# Recognizing an exposed strand of TsaE with a minibinder

An exposed β-strand poses a problem of selectivity: its backbone offers hydrogen bonds that water can supply just as readily, so a partner must also complement the surrounding side chains. At this site on the tRNA threonylcarbamoyladenosine biosynthesis protein TsaE from Alphaproteobacteria, those side chains form a largely nonpolar patch with a mostly acidic border.

Target sequence: MATLLPDDAATAALGAELAADLAPGDLVLLEGDLGAGKTALARAIIRSLAGDPLLDVPSPTFALVQPYDTPRGPVLHADLYRLGDPREVEELGLLDNPEAIVLVEWAERAPEIVAAATLVVALAIPPGGEGRLVSVTRPQS

Starting 66-residue minibinder: SPLVRMRFTLRYRGDRVIVQVDATRRRTGRVARGVYLVEAADFRSDAEITAFIRDNTESYFERLLR

Folding the sequences together gives this model.
């Protein structure tokens, strides 16, 4: 069931809700097309986990994995859009860090990451282009 | 940086270079790892790639590893 996020405040509220439910070892897939809001949601989740709504969450175009230190432990934000070879994913440390919460954009480029997911958040742009549609799923183990 | 030590590992993948940064806070020993990707053609050497990544991430790791 998809829910409408009408604006940035709704995205922040969802980020806080998801952050409250996350724990070390969780691997979250942020799915959706370019511009669907994946990075904005990742930022909201990270800020809530850090307890800092103004935390600088940089997304430089050259970053594949950015680390964060939070009261909930390490958080890794990965963007695999530019990943060329799925075998390179082992070098990113996303699966070797069970004390971390991992947020992954464009995970379909790395089947091992998809297989390890504990939460899937899918974002879409609704007809008319305003706001975002979101669905949240916990994959069966 | 007098605050963090940064170790760079470069892996060439076609026209791209994957740069792993292992940062350590010198005073506390706290560590973090970032991973970055650059176009090989934009740089003349490993040293130039390393300098670019250091210049664009050092302050971030200093803040991160307080």
């Amino acid at each position: 069931m998809a829910t409408l996020l009408p604006d940035d405040a709704a995205t922040a509220a969802l980020g806080a809700e998801l952050a409250a439910d996350l724990a070390p070892g969780d691997l979250v897939l942020l799915e959706g097309d370019l511009g669907a809001g994946k990075t904005a949601l990742a930022r909201a989740i990270i800020r809530s986990l850090a307890g800092d709504p103004l935390l600088d969450v940089p997304s430089p175009t050259f970053a594949l994995v950015q680390p964060y230190d939070t009261p909930r432990g390490p958080v890794l934000h990965a963007d695999l859009y530019r990943l060329g070879d799925p075998r390179e994913v082992e070098e990113l440390g996303l699966l070797d860090n069970p004390e971390a919460i991992v947020l992954v954009e464009w995970a379909e480029r790395a089947p091992e990451i998809v297989a390890a997911a504990t939460l899937v958040v899918a974002l879409a742009i609704p007809p008319g282009g305003e706001g975002r549609l979101v669905s949240v799923t916990r994959p069966q183990s | 940086s007098p605050l963090v030590r940064m170790r760079f590992t470069l892996r060439y993948r076609g026209d791209r270079v994957i740069v792993q940064v292992d940062a350590t806070r010198r005073r506390t020993g706290r560590v973090a790892r970032g991973v970055y990707l650059v176009e090989a053609a934009d740089f003349r050497s490993d040293a130039e790639i390393t300098a670019f990544i250091r210049d664009n991430t050092e302050s971030y790791f200093e803040r991160l590893l307080r």

All structures and outcomes described here were computed, and none was tested by experiment.

In the starting model, Val35 and Leu37 of the binder's third strand paired with the target's backbone at Phe62, Leu64 and Val65. The binder's helix covered target Phe62 and Pro67, while its arginines reached the acidic border. Each round introduced substitutions into the parent sequence, the best design up to that point.

## Round 1: R7E and V35H

Together, R7E and V35H improved predicted binding. Binder His35 kept valine's backbone pairing and its contacts with target Val65 and Leu92, and added a hydrogen bond to the backbone of target Glu91, plausibly because imidazole can both pack and donate. Position 7, in the first strand, made no lasting contact either way. Both substitutions were carried forward.

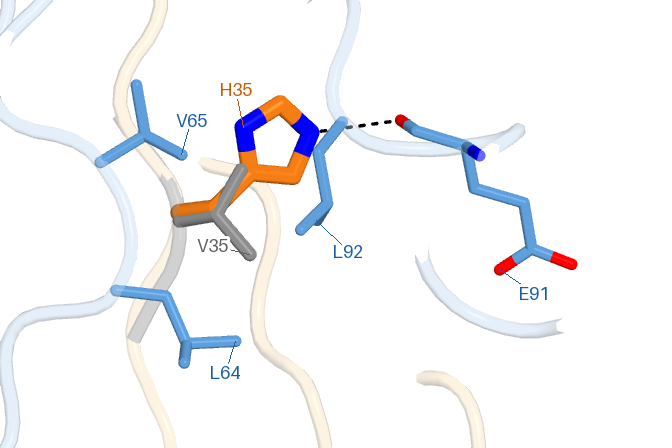
V35H beside target Leu64, Val65, Glu91 and Leu92, with the old side chain gray, the new orange and the target blue. Dashes in these pictures mark polar contacts in a single prediction; a bond that most other predictions lack is treated as absent in the text.

## Round 2: Y36R and Y60E

The pair Y36R and Y60E was predicted to be very harmful. On the binder's strand, Tyr36 had contacted target Phe62, Ala63 and Gln66; on its helix, Tyr60 had covered target Pro58 and Gln66 through Tyr68. Flexible, charged side chains probably replaced these rings poorly, and the variant could not be placed reliably.

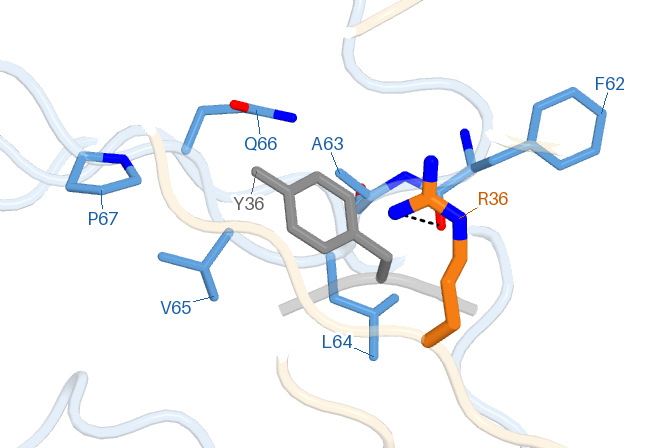
Y36R beside target Phe62 through Pro67.

## Round 3: H35V and Y36L

With H35V and Y36L, predicted binding was sharply reduced. No dependable complex emerged. Because valine at 35 had supported pairing in the starting design, suspicion fell on binder Leu36, which lacked tyrosine's flat face and could not reproduce its hydrogen bond to target Gln66.

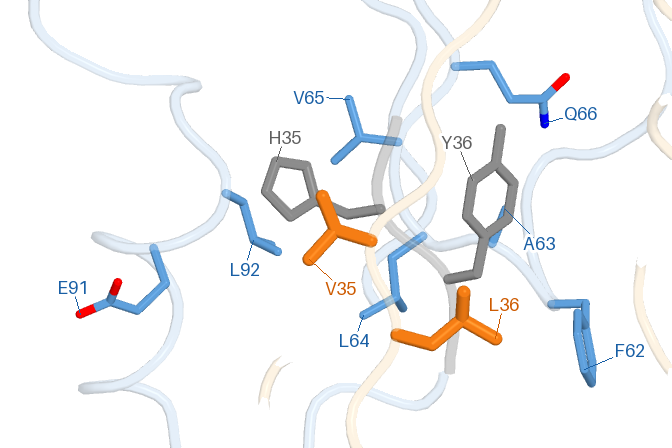
H35V and Y36L near target Phe62, Val65, Gln66 and Glu91.

## Round 4: E39W, T57W and L64V

The variant bearing E39W, T57W and L64V was far inferior by the score. Replacing Glu39 in the binder's third strand removed a salt bridge to target Arg82. On the helix, Val64 retained target Tyr68 but lost Pro67 and Asp69. Binder Trp57 reached target Gln66, while binder Tyr36 and Asn56 left target Phe62, possibly through crowding.

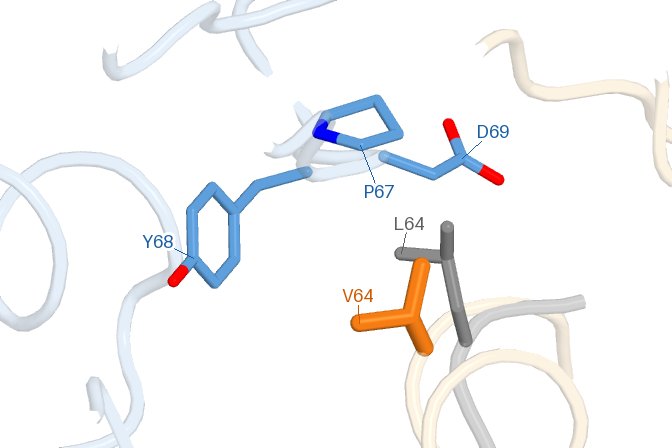
Binder L64V against target Pro67, Tyr68 and Asp69.

## Round 5: N56V and F61N

The helix substitutions N56V and F61N greatly reduced predicted binding. Binder Asn56 had rested against target Phe62, and binder Phe61 against target Pro67; neither replacement held a contact. Binder Val38 now met target Phe62, but binder Glu62 lay near the like-charged target Asp56, suggesting a less favorable seating.

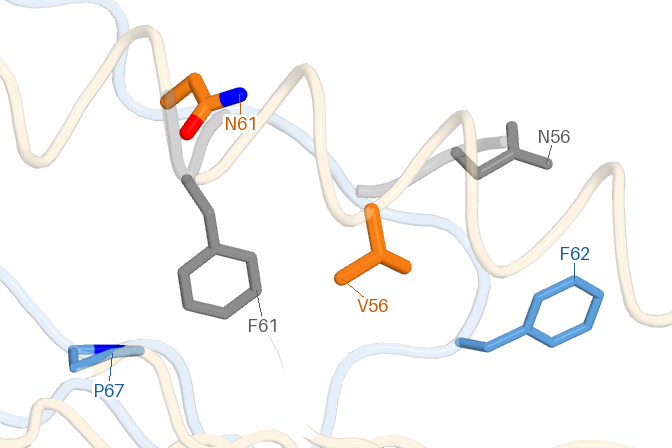
N56V and F61N with target Phe62 and Pro67.

## Round 6: R16M, R30H and L64P

Combining R16M, R30H and L64P was predicted to be severely harmful. Binder Arg16 had only grazed the target's Arg82 loop, whereas binder Arg30 had formed a salt bridge with target Asp69. Proline may also have distorted the helix where it met target Pro67 through Asp69. Without a credible model of the complex, these effects remained conjectural.

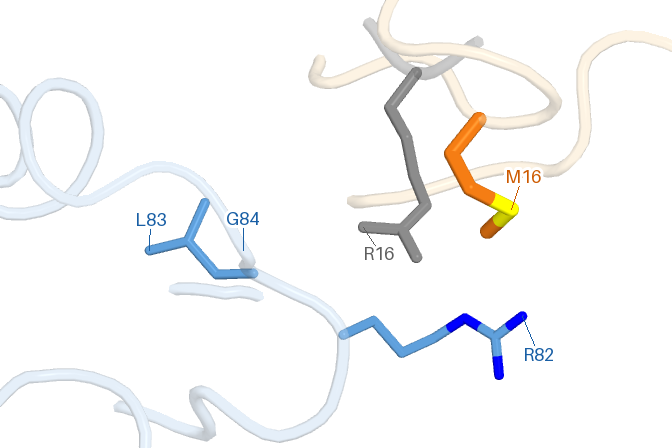
R16M near target Arg82, Leu83 and Gly84.

## Round 7: G34I and L37Y

Introducing G34I and L37Y into the third strand gave a design much inferior by the score. Its placement was unresolved. Binder Gly34 had lain close to target Val65 and Pro67, and binder Leu37 against target Leu64 and Arg82. Extra bulk at either position could have obstructed strand pairing.

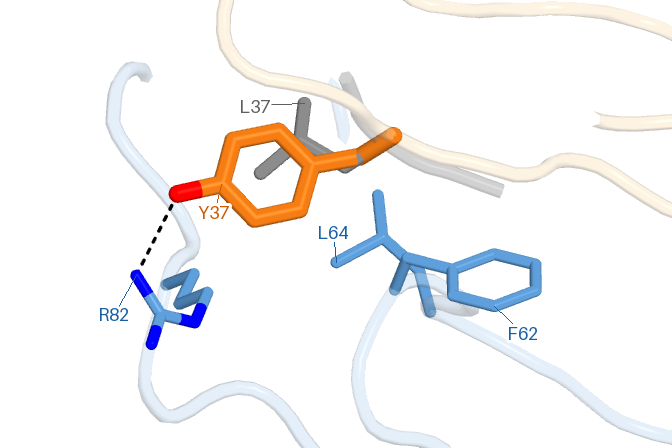
L37Y among target Phe62, Leu64 and Arg82.

## Round 8: R33M, G34Q and I53E

After R33M, G34Q and I53E, predicted binding was strongly reduced. Binder Arg33 had merely brushed target Pro67, so the likelier causes were a side chain at position 34 or a charge replacing Ile53, the helix's nonpolar neighbor to target Phe62. The modelled complex was too uncertain to decide.

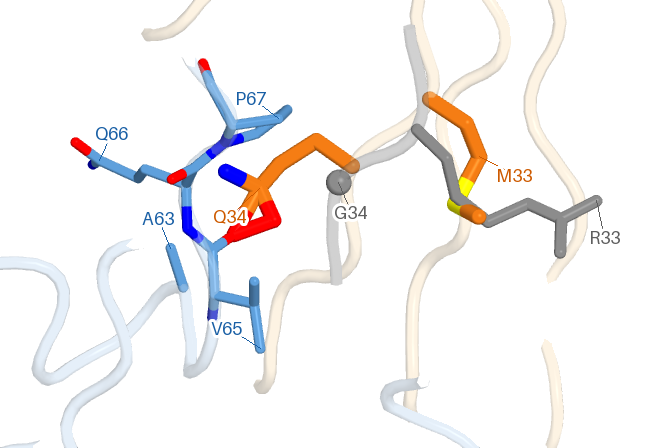
G34Q and R33M beside target Ala63 and Val65 through Pro67.

## Round 9: Y36F and Y60S

Y36F with Y60S was predicted to be highly harmful. No trustworthy orientation was found. Binder Phe36 preserved the ring but lacked a hydroxyl to offer target Gln66, while binder Ser60 gave up the ring that had covered target Pro58 and Pro67. The latter was the larger chemical change, although neither was tested alone.

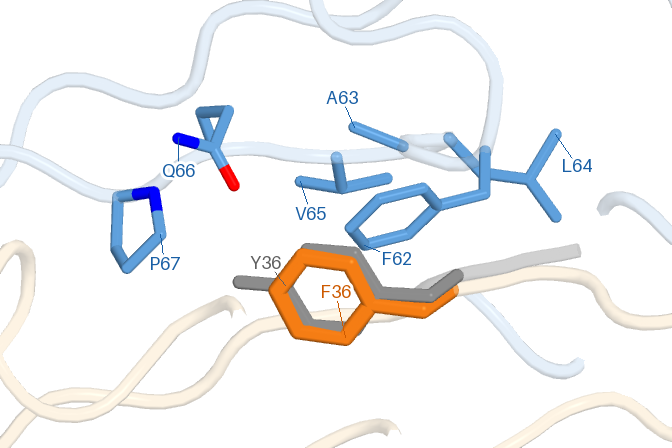
Y36F alongside target Phe62 through Pro67.

## Round 10: H35D and L37F

The substitutions H35D and L37F left the design far inferior by the score. It adopted no well-defined position. Aspartate would have brought negative charge toward target Glu91, and phenylalanine, like tyrosine earlier, may have been too large for the space beside target Leu64.

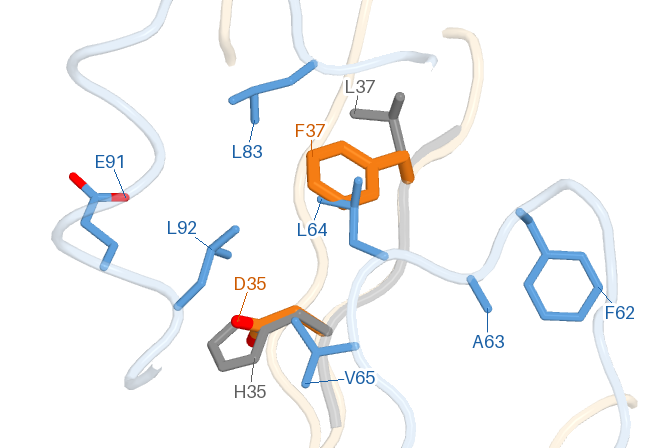
H35D and L37F, laid onto the earlier design's pose, near target Phe62, Leu64, Glu91 and Leu92.

## Round 11: R30A and R33A

The truncations R30A and R33A reduced predicted binding. Binder position 33 remained marginal to target Pro67, but position 30 lost its salt bridge to target Asp69. That ion pair was the likeliest cost, since alanine has neither the reach nor the charge of arginine.

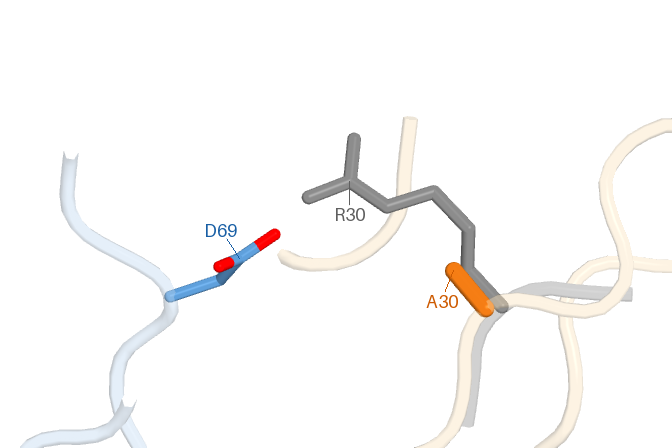
R30A opposite target Asp69.

## Round 12: Y60F and F61Y

The exchange Y60F and F61Y was predicted to be helpful. Binder Phe60 lost the hydrogen bond to target Pro67's backbone yet kept the ring's packing, and binder Tyr61 still met that proline. The hydroxyl at 60 thus appeared dispensable. Elsewhere, binder Tyr36 lost its hydrogen bond to target Gln66, and binder Leu64 left target Asp69. The contacts did not explain the gain, but this became the parent sequence.

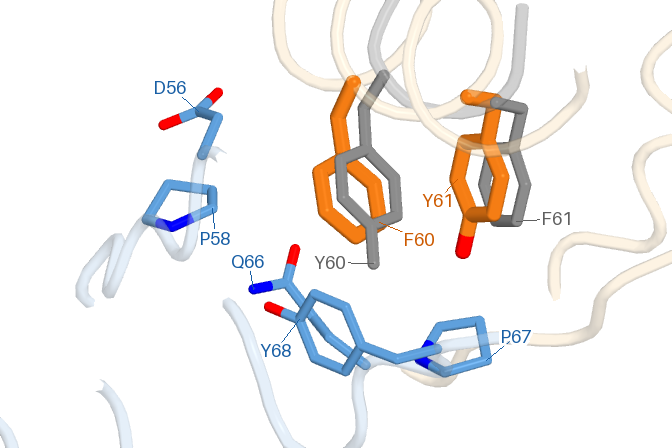
Y60F and F61Y with target Asp56, Pro58 and Gln66 through Tyr68.

## Round 13: T50I, I53V and T57V

A helix carrying T50I, I53V and T57V was superior by the score. Binder Val57 settled against target Phe62, which threonine had only skimmed; a methyl in place of a hydroxyl plausibly suited the ring without adding bulk. Binder Ile50 and Val53 made no persistent contact. Binder Tyr36 regained its hydrogen bond to target Gln66, while binder Leu37 lost a backbone hydrogen bond to target Arg82. All three substitutions were retained.

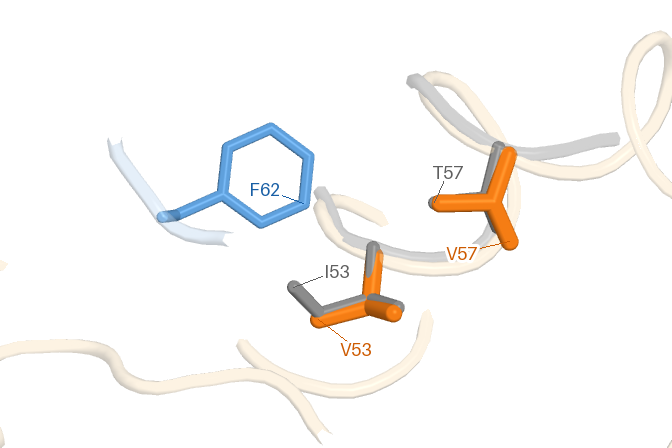
T57V and I53V beside target Phe62.

## Round 14: R11N and R13K

In the first strand, R11N and R13K left predicted binding essentially unchanged. Binder Lys13 preserved arginine's contact with target Glu88 and salt bridge to Glu91, suggesting that either long cation served. Position 11 stayed at the fringe of the interface. The parent sequence was kept.

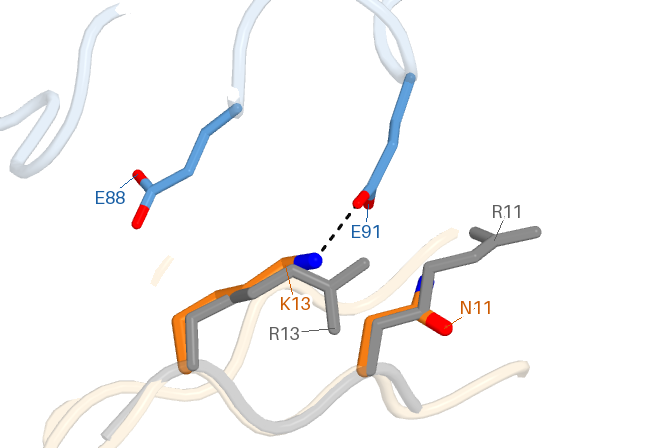
R13K and R11N facing target Glu88 and Glu91.

## Round 15: H35N and F60E

Pairing H35N with F60E was predicted to be very harmful. Binder Asn35 maintained histidine's backbone pairing and packing. Binder Glu60, however, traded broad coverage of target Pro58 and Gln66 through Tyr68 for a hydrogen bond to Gln66, which pointed to the missing ring as the main cost.

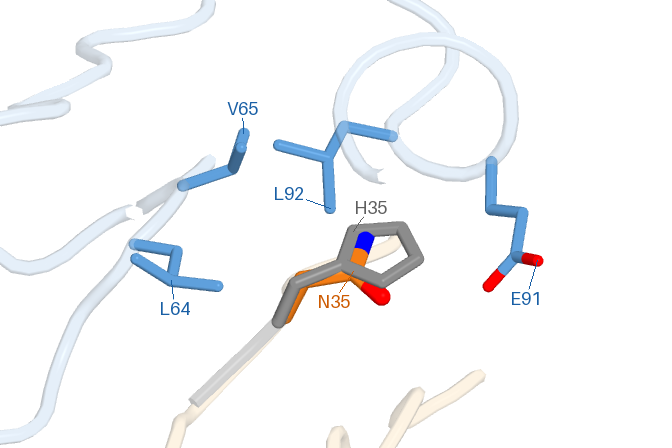
H35N near target Leu64, Val65, Glu91 and Leu92.

## Round 16: R33P and L64V

R33P and L64V were predicted to be harmless, without clear benefit. Binder Pro33, like arginine, scarcely met target Pro67. Binder Val64 lost that proline but kept target Tyr68, and new backbone hydrogen bonds from binder Val64 and Arg66 to target Asp69 perhaps compensated. Neither substitution was adopted.

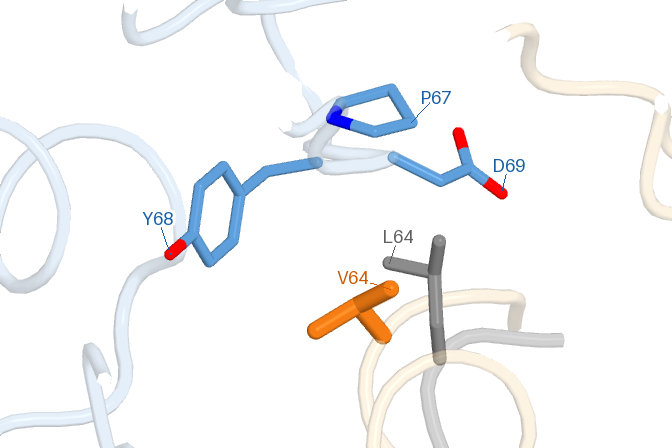
Binder L64V beside target Pro67, Tyr68 and Asp69.

## Round 17: G34F and F60I

With G34F and F60I, predicted binding was greatly reduced. No reliable arrangement emerged. A ring at binder position 34 may have collided with target Val65 or Pro67, while branched isoleucine at 60 probably could not span the surface that phenylalanine had covered.

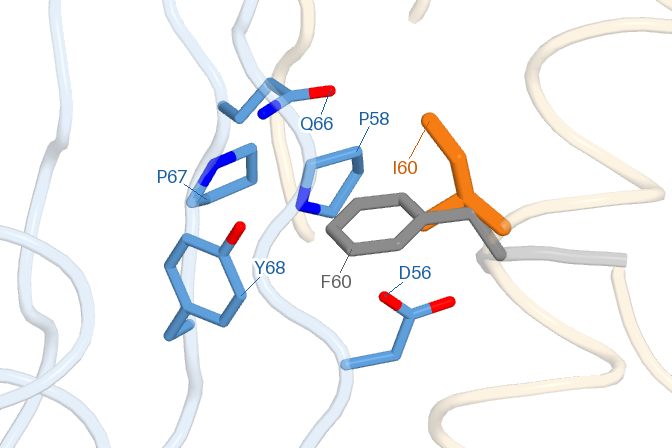
F60I near target Asp56, Pro58 and Gln66 through Tyr68.

## The resulting design

The best design came from round 13 and carried R7E, V35H, T50I, I53V, T57V, Y60F and F61Y. It was far superior to the start by the score, with a confidently predicted interface.

Final sequence: SPLVRMEFTLRYRGDRVIVQVDATRRRTGRVARGHYLVEAADFRSDAEIIAFVRDNVESFYERLLR

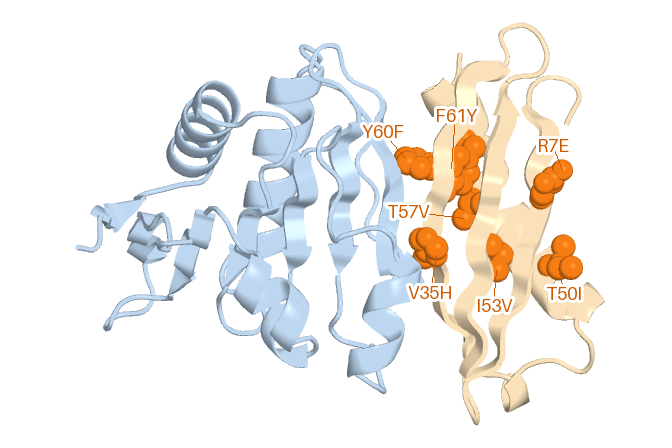
The final complex, with the target pale blue, the binder pale orange and side chains differing from the start as orange spheres.

## What the site asked of a binder

The predictions favored a paired strand with histidine at binder position 35, tyrosine at 36 and leucine at 37. On the helix, they favored aromatic rings at 60 and 61 over target Pro67, and compact, nonpolar Val57 joining Phe52 and Asn56 around target Phe62. At the border, binder cations at 13, 16, 30 and 63 complemented target Glu91, Glu88, Asp69 and Asp56, respectively.

They disfavored variants that enlarged binder Gly34, placed an aromatic ring at 37 or 57, removed the ring at 36, 60 or 61, lost Arg30, or introduced carboxylates at 35, 53 or 60. Because the substitutions came in groups, each single-position preference remained an inference.